The starting design is a 112-residue nanobody that lies against a DUF296 domain-containing protein from Streptomyces, meeting it with its CDR loops and part of its framework. All the complexes are computer models, so every binding outcome is a prediction rather than a measurement.

Target sequence: MLTIEIPQDVEMMGRLTEELERRGVRDGAIASVIGAVDECTVSTMPRGDASSDVLRTYTDPLEMFGSGEVRDGVPHVHAVFGTADGSAVAGHVHAATARTWFVRVYVIPSA

Starting nanobody: EVQLVESGGGLVQAGGSLRLSCVASGIKVEDHALAWYRQPPGNERDWVATIVLDRLYYADSVKGRFTVSRDNAKNTLYLQMNSLEPEDTATYYCWDMNKAIWGQGTLVTVSS

Numbering is sequential along each chain, without an antibody scheme. In the framework, Trp47 rests on a target helix at Gly14, Thr17 and Glu18, while Tyr37, Trp95 and Trp102 gather around the target's Val74. CDR2 reaches the target's Glu11, Glu39 and Leu55, and CDR3 its Asp53 and His94. Each candidate is compared with the template, the best design so far.

## Candidate 1: positions 53 and 57

Leu53→Val + Tyr57→Met alters two CDR2 residues, the leucine lying against the target's Leu55 and Arg56 and the tyrosine against its Glu11 and Ala95. The pair is expected to hurt binding severely. No reliable complex emerges, and either smaller side chain could be responsible.

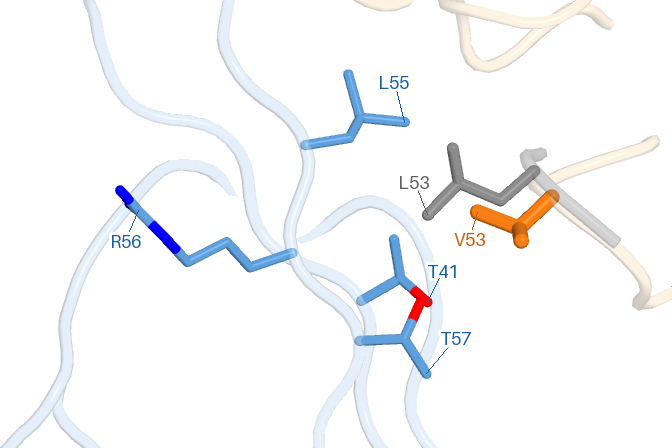
Leu53→Val near the target's Thr41, Leu55 and Arg56, with the old side chain gray, the new one orange and target residues blue. The close-ups each come from a single predicted structure, whose polar contacts are dashed; a bond that most other predictions lack is treated as absent in the text.

## Candidate 2: position 53

Leu53→Phe puts an aromatic ring in place of the leucine touching the target's Leu55 and Arg56. A large loss of binding is predicted, with no dependable pose. The rigid ring may fit poorly among this template's side chains.

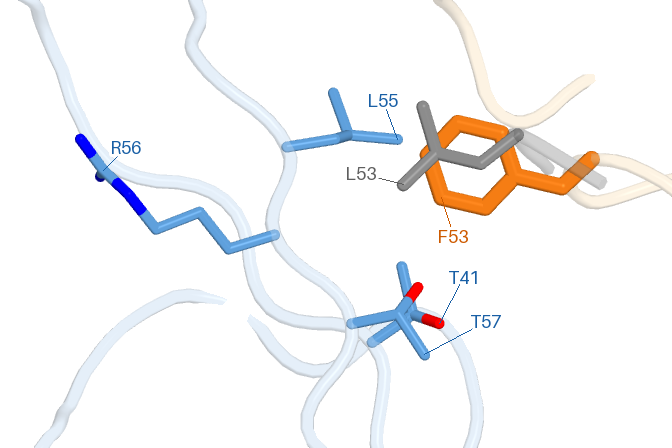
Leu53→Phe beside the target's Leu55 and Arg56.

## Candidate 3: positions 97 and 98

Met97→Asn + Asn98→Thr changes CDR3, where both residues touch the target's His94 and Asn98 also hydrogen-bonds to its Asp53. This is expected to help, and it becomes the template.

Asn97 hydrogen-bonds to the backbone of His94, while Thr98 bonds to His94 and stays against Asp53. In the framework, Arg45 gains a salt bridge to the target's Glu21 as Glu44 loses one to its Arg26. Polar partners may suit the strand around His94, though neither substitution can be credited alone.

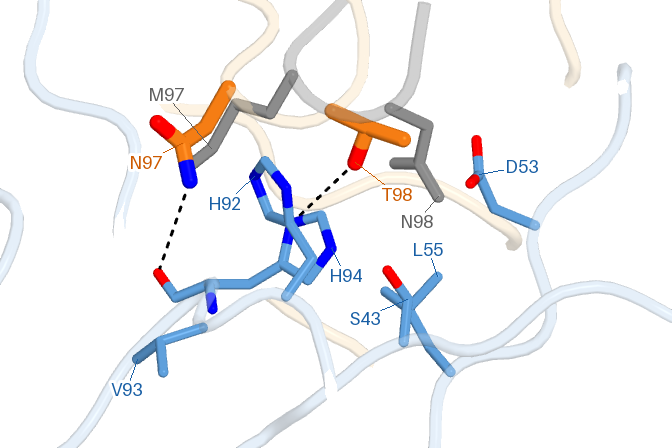
Met97→Asn + Asn98→Thr with the target's Asp53 and His94.

## Candidate 4: positions 50 and 57

Thr50→Ala + Tyr57→Asn shortens two CDR2 side chains. Thr50 only grazes the target's Glu11, whereas Tyr57 covers Glu11, Glu39 and Ala95 and now hydrogen-bonds to Glu39. Predicted binding suffers greatly, and the binder finds no convincing placement. Losing the broad ring is the likelier cause.

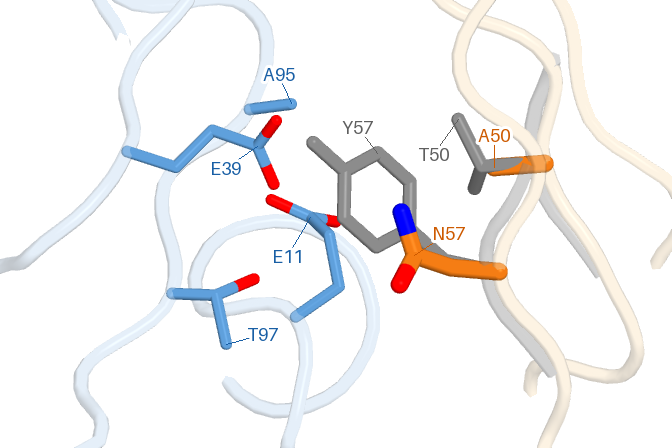
Thr50→Ala + Tyr57→Asn, overlaid on the template's pose near the target's Glu11, Glu39 and Ala95.

## Candidate 5: positions 31 and 57

Asp31→Ala + Tyr57→Lys removes a CDR1 carboxylate that brushes the target's Leu55, along with the ring over its Glu11, Glu39 and Ala95. The combination is expected to hurt badly, leaving the pose uncertain. Lysine could complement the glutamates, but its flexible chain may be a poor substitute for a flat ring.

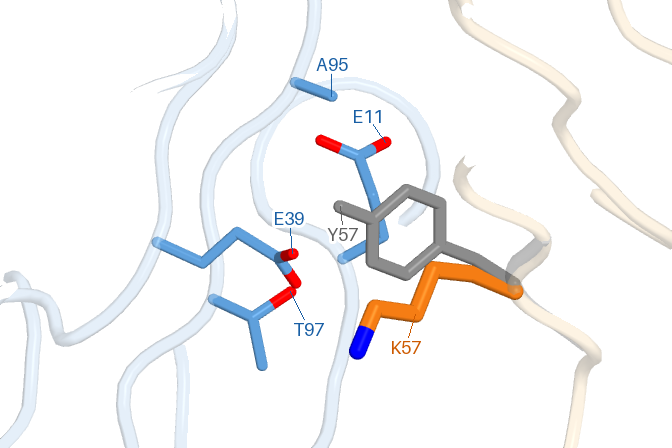
Tyr57→Lys, overlaid on the template's pose near the target's Glu11, Glu39 and Ala95.

## Candidate 6: positions 31 and 100

Asp31→Asn + Ala100→Tyr concerns two marginal contacts, Asp31 with the target's Leu55 and CDR3's Ala100 with its Val74 and His76. Binding is expected to stay about the same, so the template stands. Tyr100 lies against Val74, His76 and His92 and hydrogen-bonds to His92, while Asn31 remains peripheral. The contacts do not explain the lack of benefit.

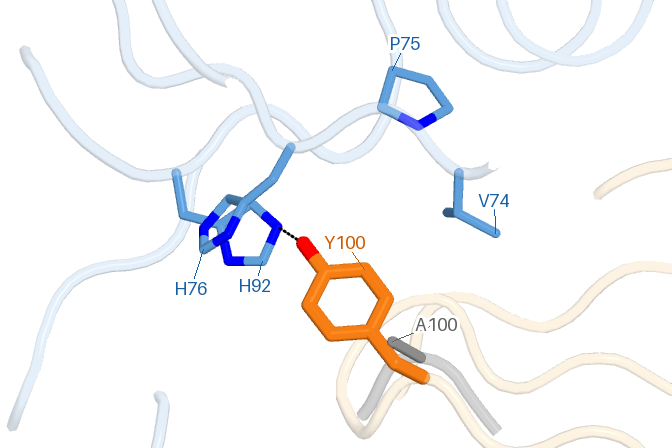
Ala100→Tyr among the target's Val74, His76 and His92.

## Candidate 7: positions 53 and 55

Leu53→Phe + Arg55→Gln replaces the leucine against the target's Leu55 and Arg56, and the arginine that touches its Thr57 and forms a salt bridge with Glu39. Together they are expected to help, and both are carried forward.

Phe53 adds contact with the target's Thr41, Gln55 hydrogen-bonds to Thr41 and Thr57, and the framework's Glu44 regains its bridge to Arg26. A neutral amide plausibly suits these threonine hydroxyls. Phe53 alone was unfavorable in the starting design, which points toward Gln55, although CDR3 has also changed since then.

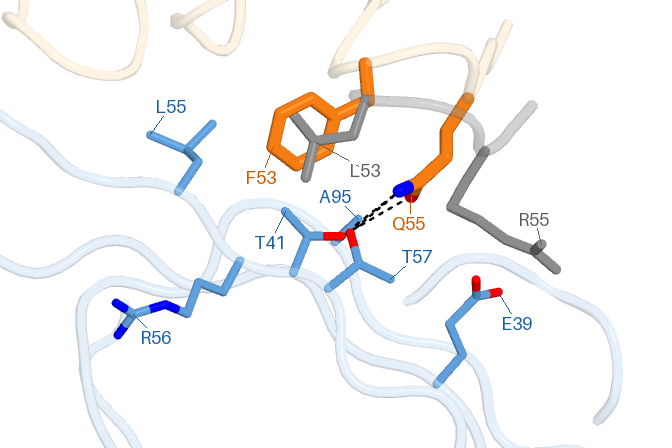
Leu53→Phe + Arg55→Gln with the target's Glu39, Thr41, Leu55 and Thr57.

## Candidate 8: position 53

Phe53→Trp enlarges the ring resting on the target's Thr41, Leu55 and Arg56. The predicted cost to binding is large, and no trustworthy pose is found. The indole probably exceeds the available room.

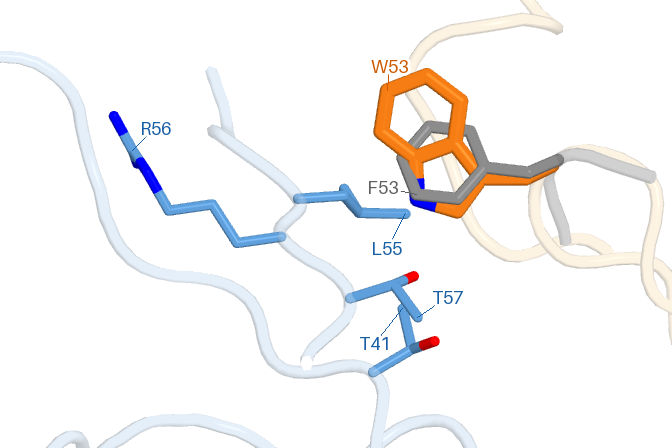
Phe53→Trp near the target's Thr41, Leu55 and Arg56.

## Candidate 9: positions 31 and 99

Asp31→Trp + Lys99→Glu adds bulk where the binder skims the target's Leu55 and reverses a CDR3 charge. Lys99 hydrogen-bonds to the backbone of the target's Ser51 and forms a salt bridge with its Asp53. The pair is expected to hurt greatly, and the complex is poorly defined. Glutamate could repel Asp53, but the tryptophan may also be responsible.

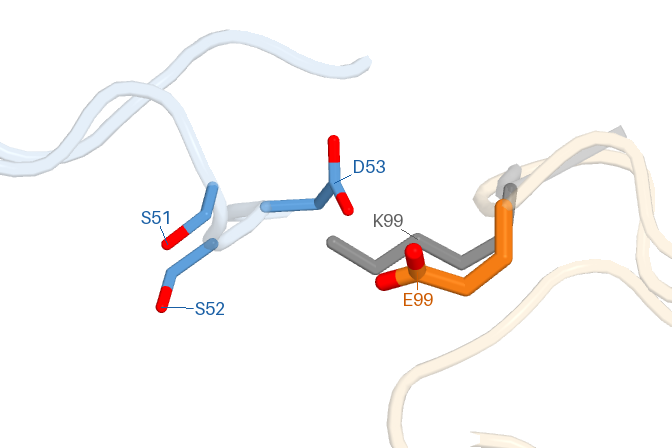
Lys99→Glu, overlaid on the template's pose near the target's Ser51 and Asp53.

## Candidate 10: position 57

Tyr57→Leu exchanges the ring on the target's Glu11 and Ala95 for a branched aliphatic group. On its own, this is expected to hurt severely, with no settled pose. Hydrophobicity alone seems insufficient, suggesting that tyrosine's flat shape or hydroxyl matters.

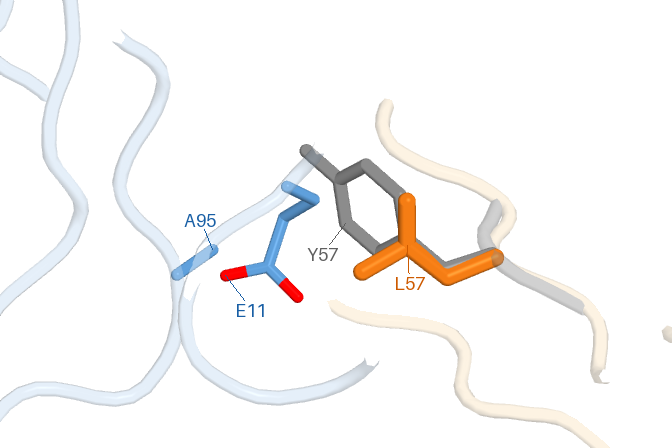
Tyr57→Leu, overlaid on the template's pose near the target's Glu11 and Ala95.

## Candidate 11: position 59

Ala59→Tyr enlarges a CDR2 residue that just reaches the target's helical Glu18. Modeled binding deteriorates sharply, and the binder cannot be placed reliably. There may be too little space beside the helix for a ring.

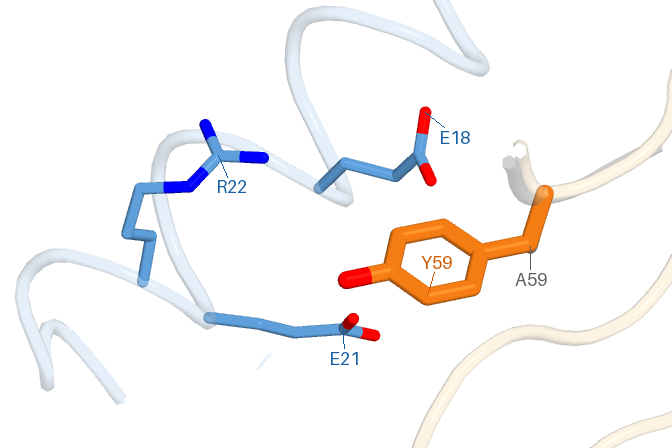
Ala59→Tyr, overlaid on the template's pose near the target's Glu18, Glu21 and Arg22.

## Candidate 12: position 98

Thr98→Asn restores the starting residue where threonine touches the target's Asp53 and His94. The reversion is expected to help and enters the template. Asn98 keeps the same neighbors, and the binder's Val52 gains contact with the target's Leu55, so the reason is not obvious. The result hints that Asn97 supplied the gain in candidate 3.

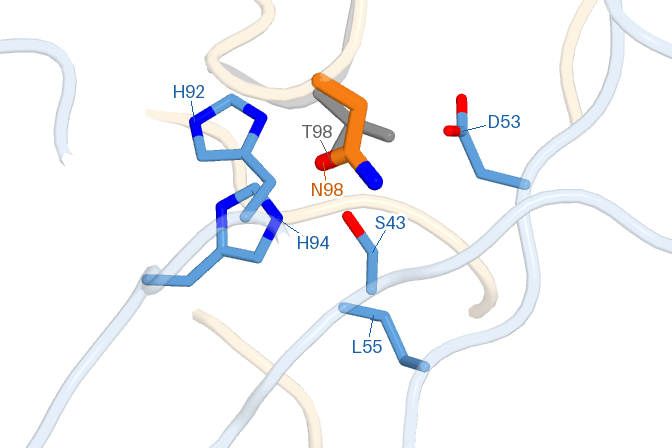
Thr98→Asn beside the target's Asp53 and His94.

## Candidate 13: position 59

Ala59→Asn puts an amide in place of the methyl group grazing the target's Glu18. This is expected to hurt, and the template keeps alanine. Asn59 presses on Glu18 without a hydrogen bond. Together with the tyrosine result, this suggests that added size is unwelcome here.

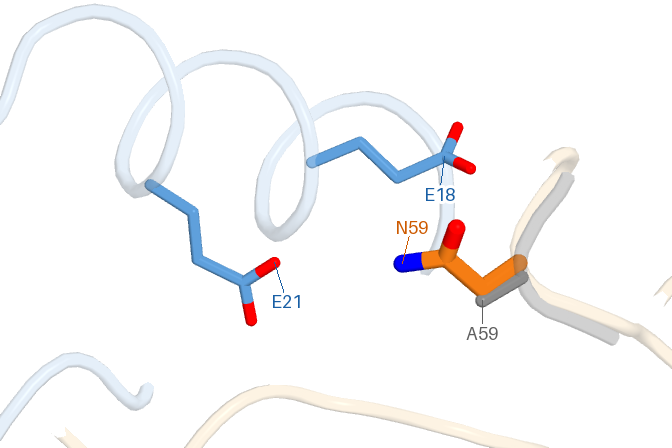
Ala59→Asn near the target's Glu18 and Glu21.

## Candidate 14: positions 59 and 98

Ala59→Tyr + Asn98→Lys changes the alanine near the target's Glu18 and the asparagine against its Asp53 and His94. A steep decline in binding is predicted, without a credible pose. Tyr59 was already very damaging alone, so little can be inferred about lysine.

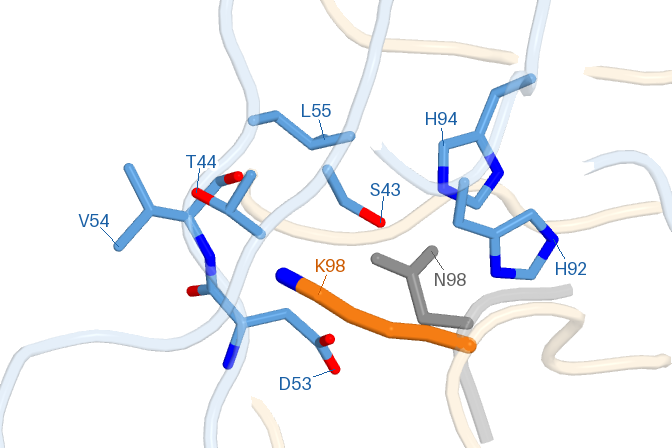
Asn98→Lys, overlaid on the template's pose near the target's Asp53 and His94.

## Candidate 15: position 53

Phe53→Leu returns the original residue in place of the ring on the target's Thr41, Leu55 and Arg56. It is expected to help, and leucine is carried forward. Leu53 touches only the target's Leu55, so a comfortable fit may matter more than broad contact. Gln55 now stands out as the likely source of the gain in candidate 7.

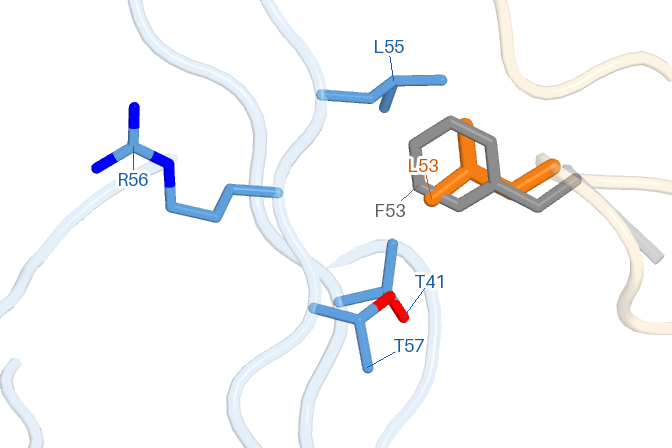
Phe53→Leu with the target's Thr41, Leu55 and Arg56.

## Candidate 16: position 31

Asp31→Trp replaces a residue in light contact with the target's Asp53 and Leu55. It is expected to hurt considerably, and no reliable complex forms in the model. Since asparagine appeared tolerable in candidate 6, bulk is a likelier problem than lost charge. Trp31 could therefore account for candidate 9 by itself.

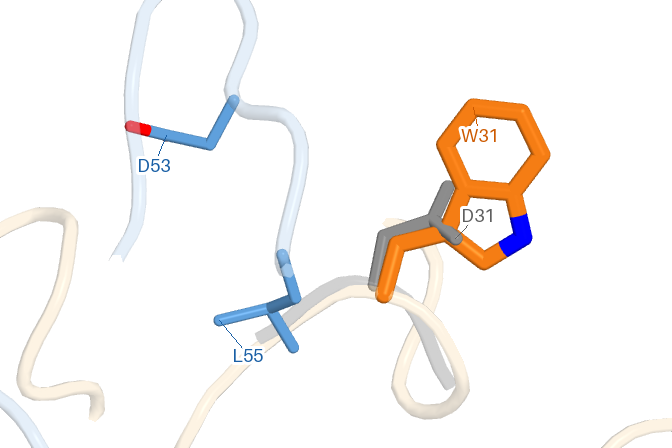
Asp31→Trp, overlaid on the template's pose near the target's Asp53 and Leu55.

## Candidate 17: positions 57 and 98

Tyr57→Ile + Asn98→Asp alters the ring on the target's Glu11 and Ala95 and the amide against its Asp53. Predicted binding falls far below the template's.

Ile57 keeps Glu11 but loses Ala95. Asp98 hydrogen-bonds to the target's Ser43 and His94, yet brings a negative charge close to Asp53, and the binder's Gln55 loses its bond to Thr57. Lost packing and repulsion may both contribute.

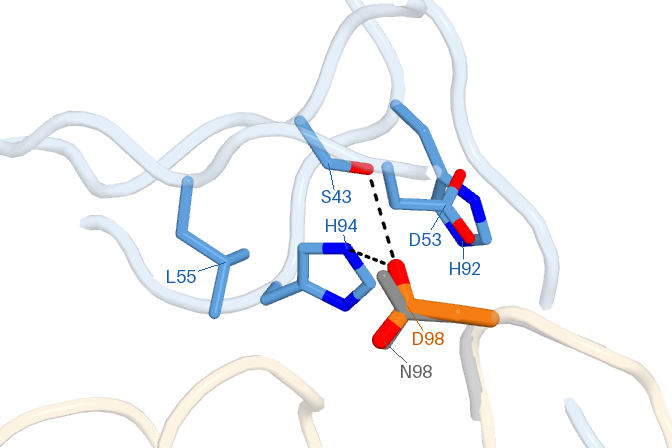
Asn98→Asp near the target's Ser43, Asp53 and His94.

## The resulting design

Candidate 15 is the best design overall, with a confidently modeled interface and far better predicted binding than the start. After the reversions, it differs only by Arg55→Gln + Met97→Asn.

Final nanobody: EVQLVESGGGLVQAGGSLRLSCVASGIKVEDHALAWYRQPPGNERDWVATIVLDQLYYADSVKGRFTVSRDNAKNTLYLQMNSLEPEDTATYYCWDNNKAIWGQGTLVTVSS

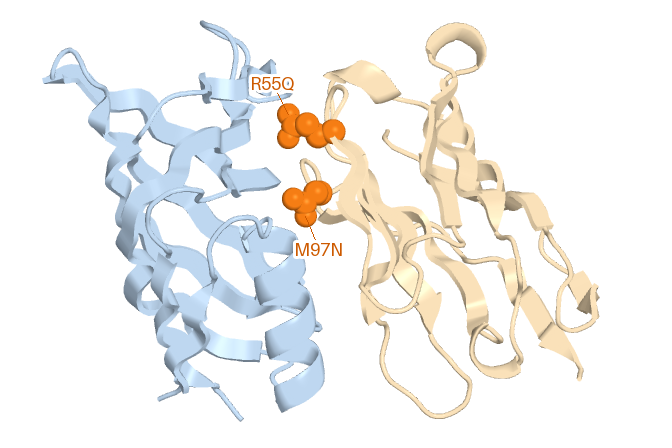
The whole final complex, with the target pale blue, the binder pale orange and the side chains that differ from the start as orange spheres.

The predictions favor neutral amides facing the target's polar strands: Gln55 for its Thr41 and Thr57, Asn97 for its His94, and Asn98 beside its Asp53. They also favor Tyr57 over the target's Glu11 and Ala95, a medium-sized leucine at binder position 53 against the target's Leu55, and a small alanine at 59 beside the helix.

The best model also retains Trp47 on that helix, Tyr37, Trp95 and Trp102 around the target's Val74, and salt bridges from Glu44 to its Arg26 and Lys99 to its Asp53, though none of these was varied alone. The predictions argue against replacing Tyr57, enlarging Ala59, or placing tryptophan at 31 or 53, and, more tentatively, against acidic residues at 98 or 99 next to the target's Asp53.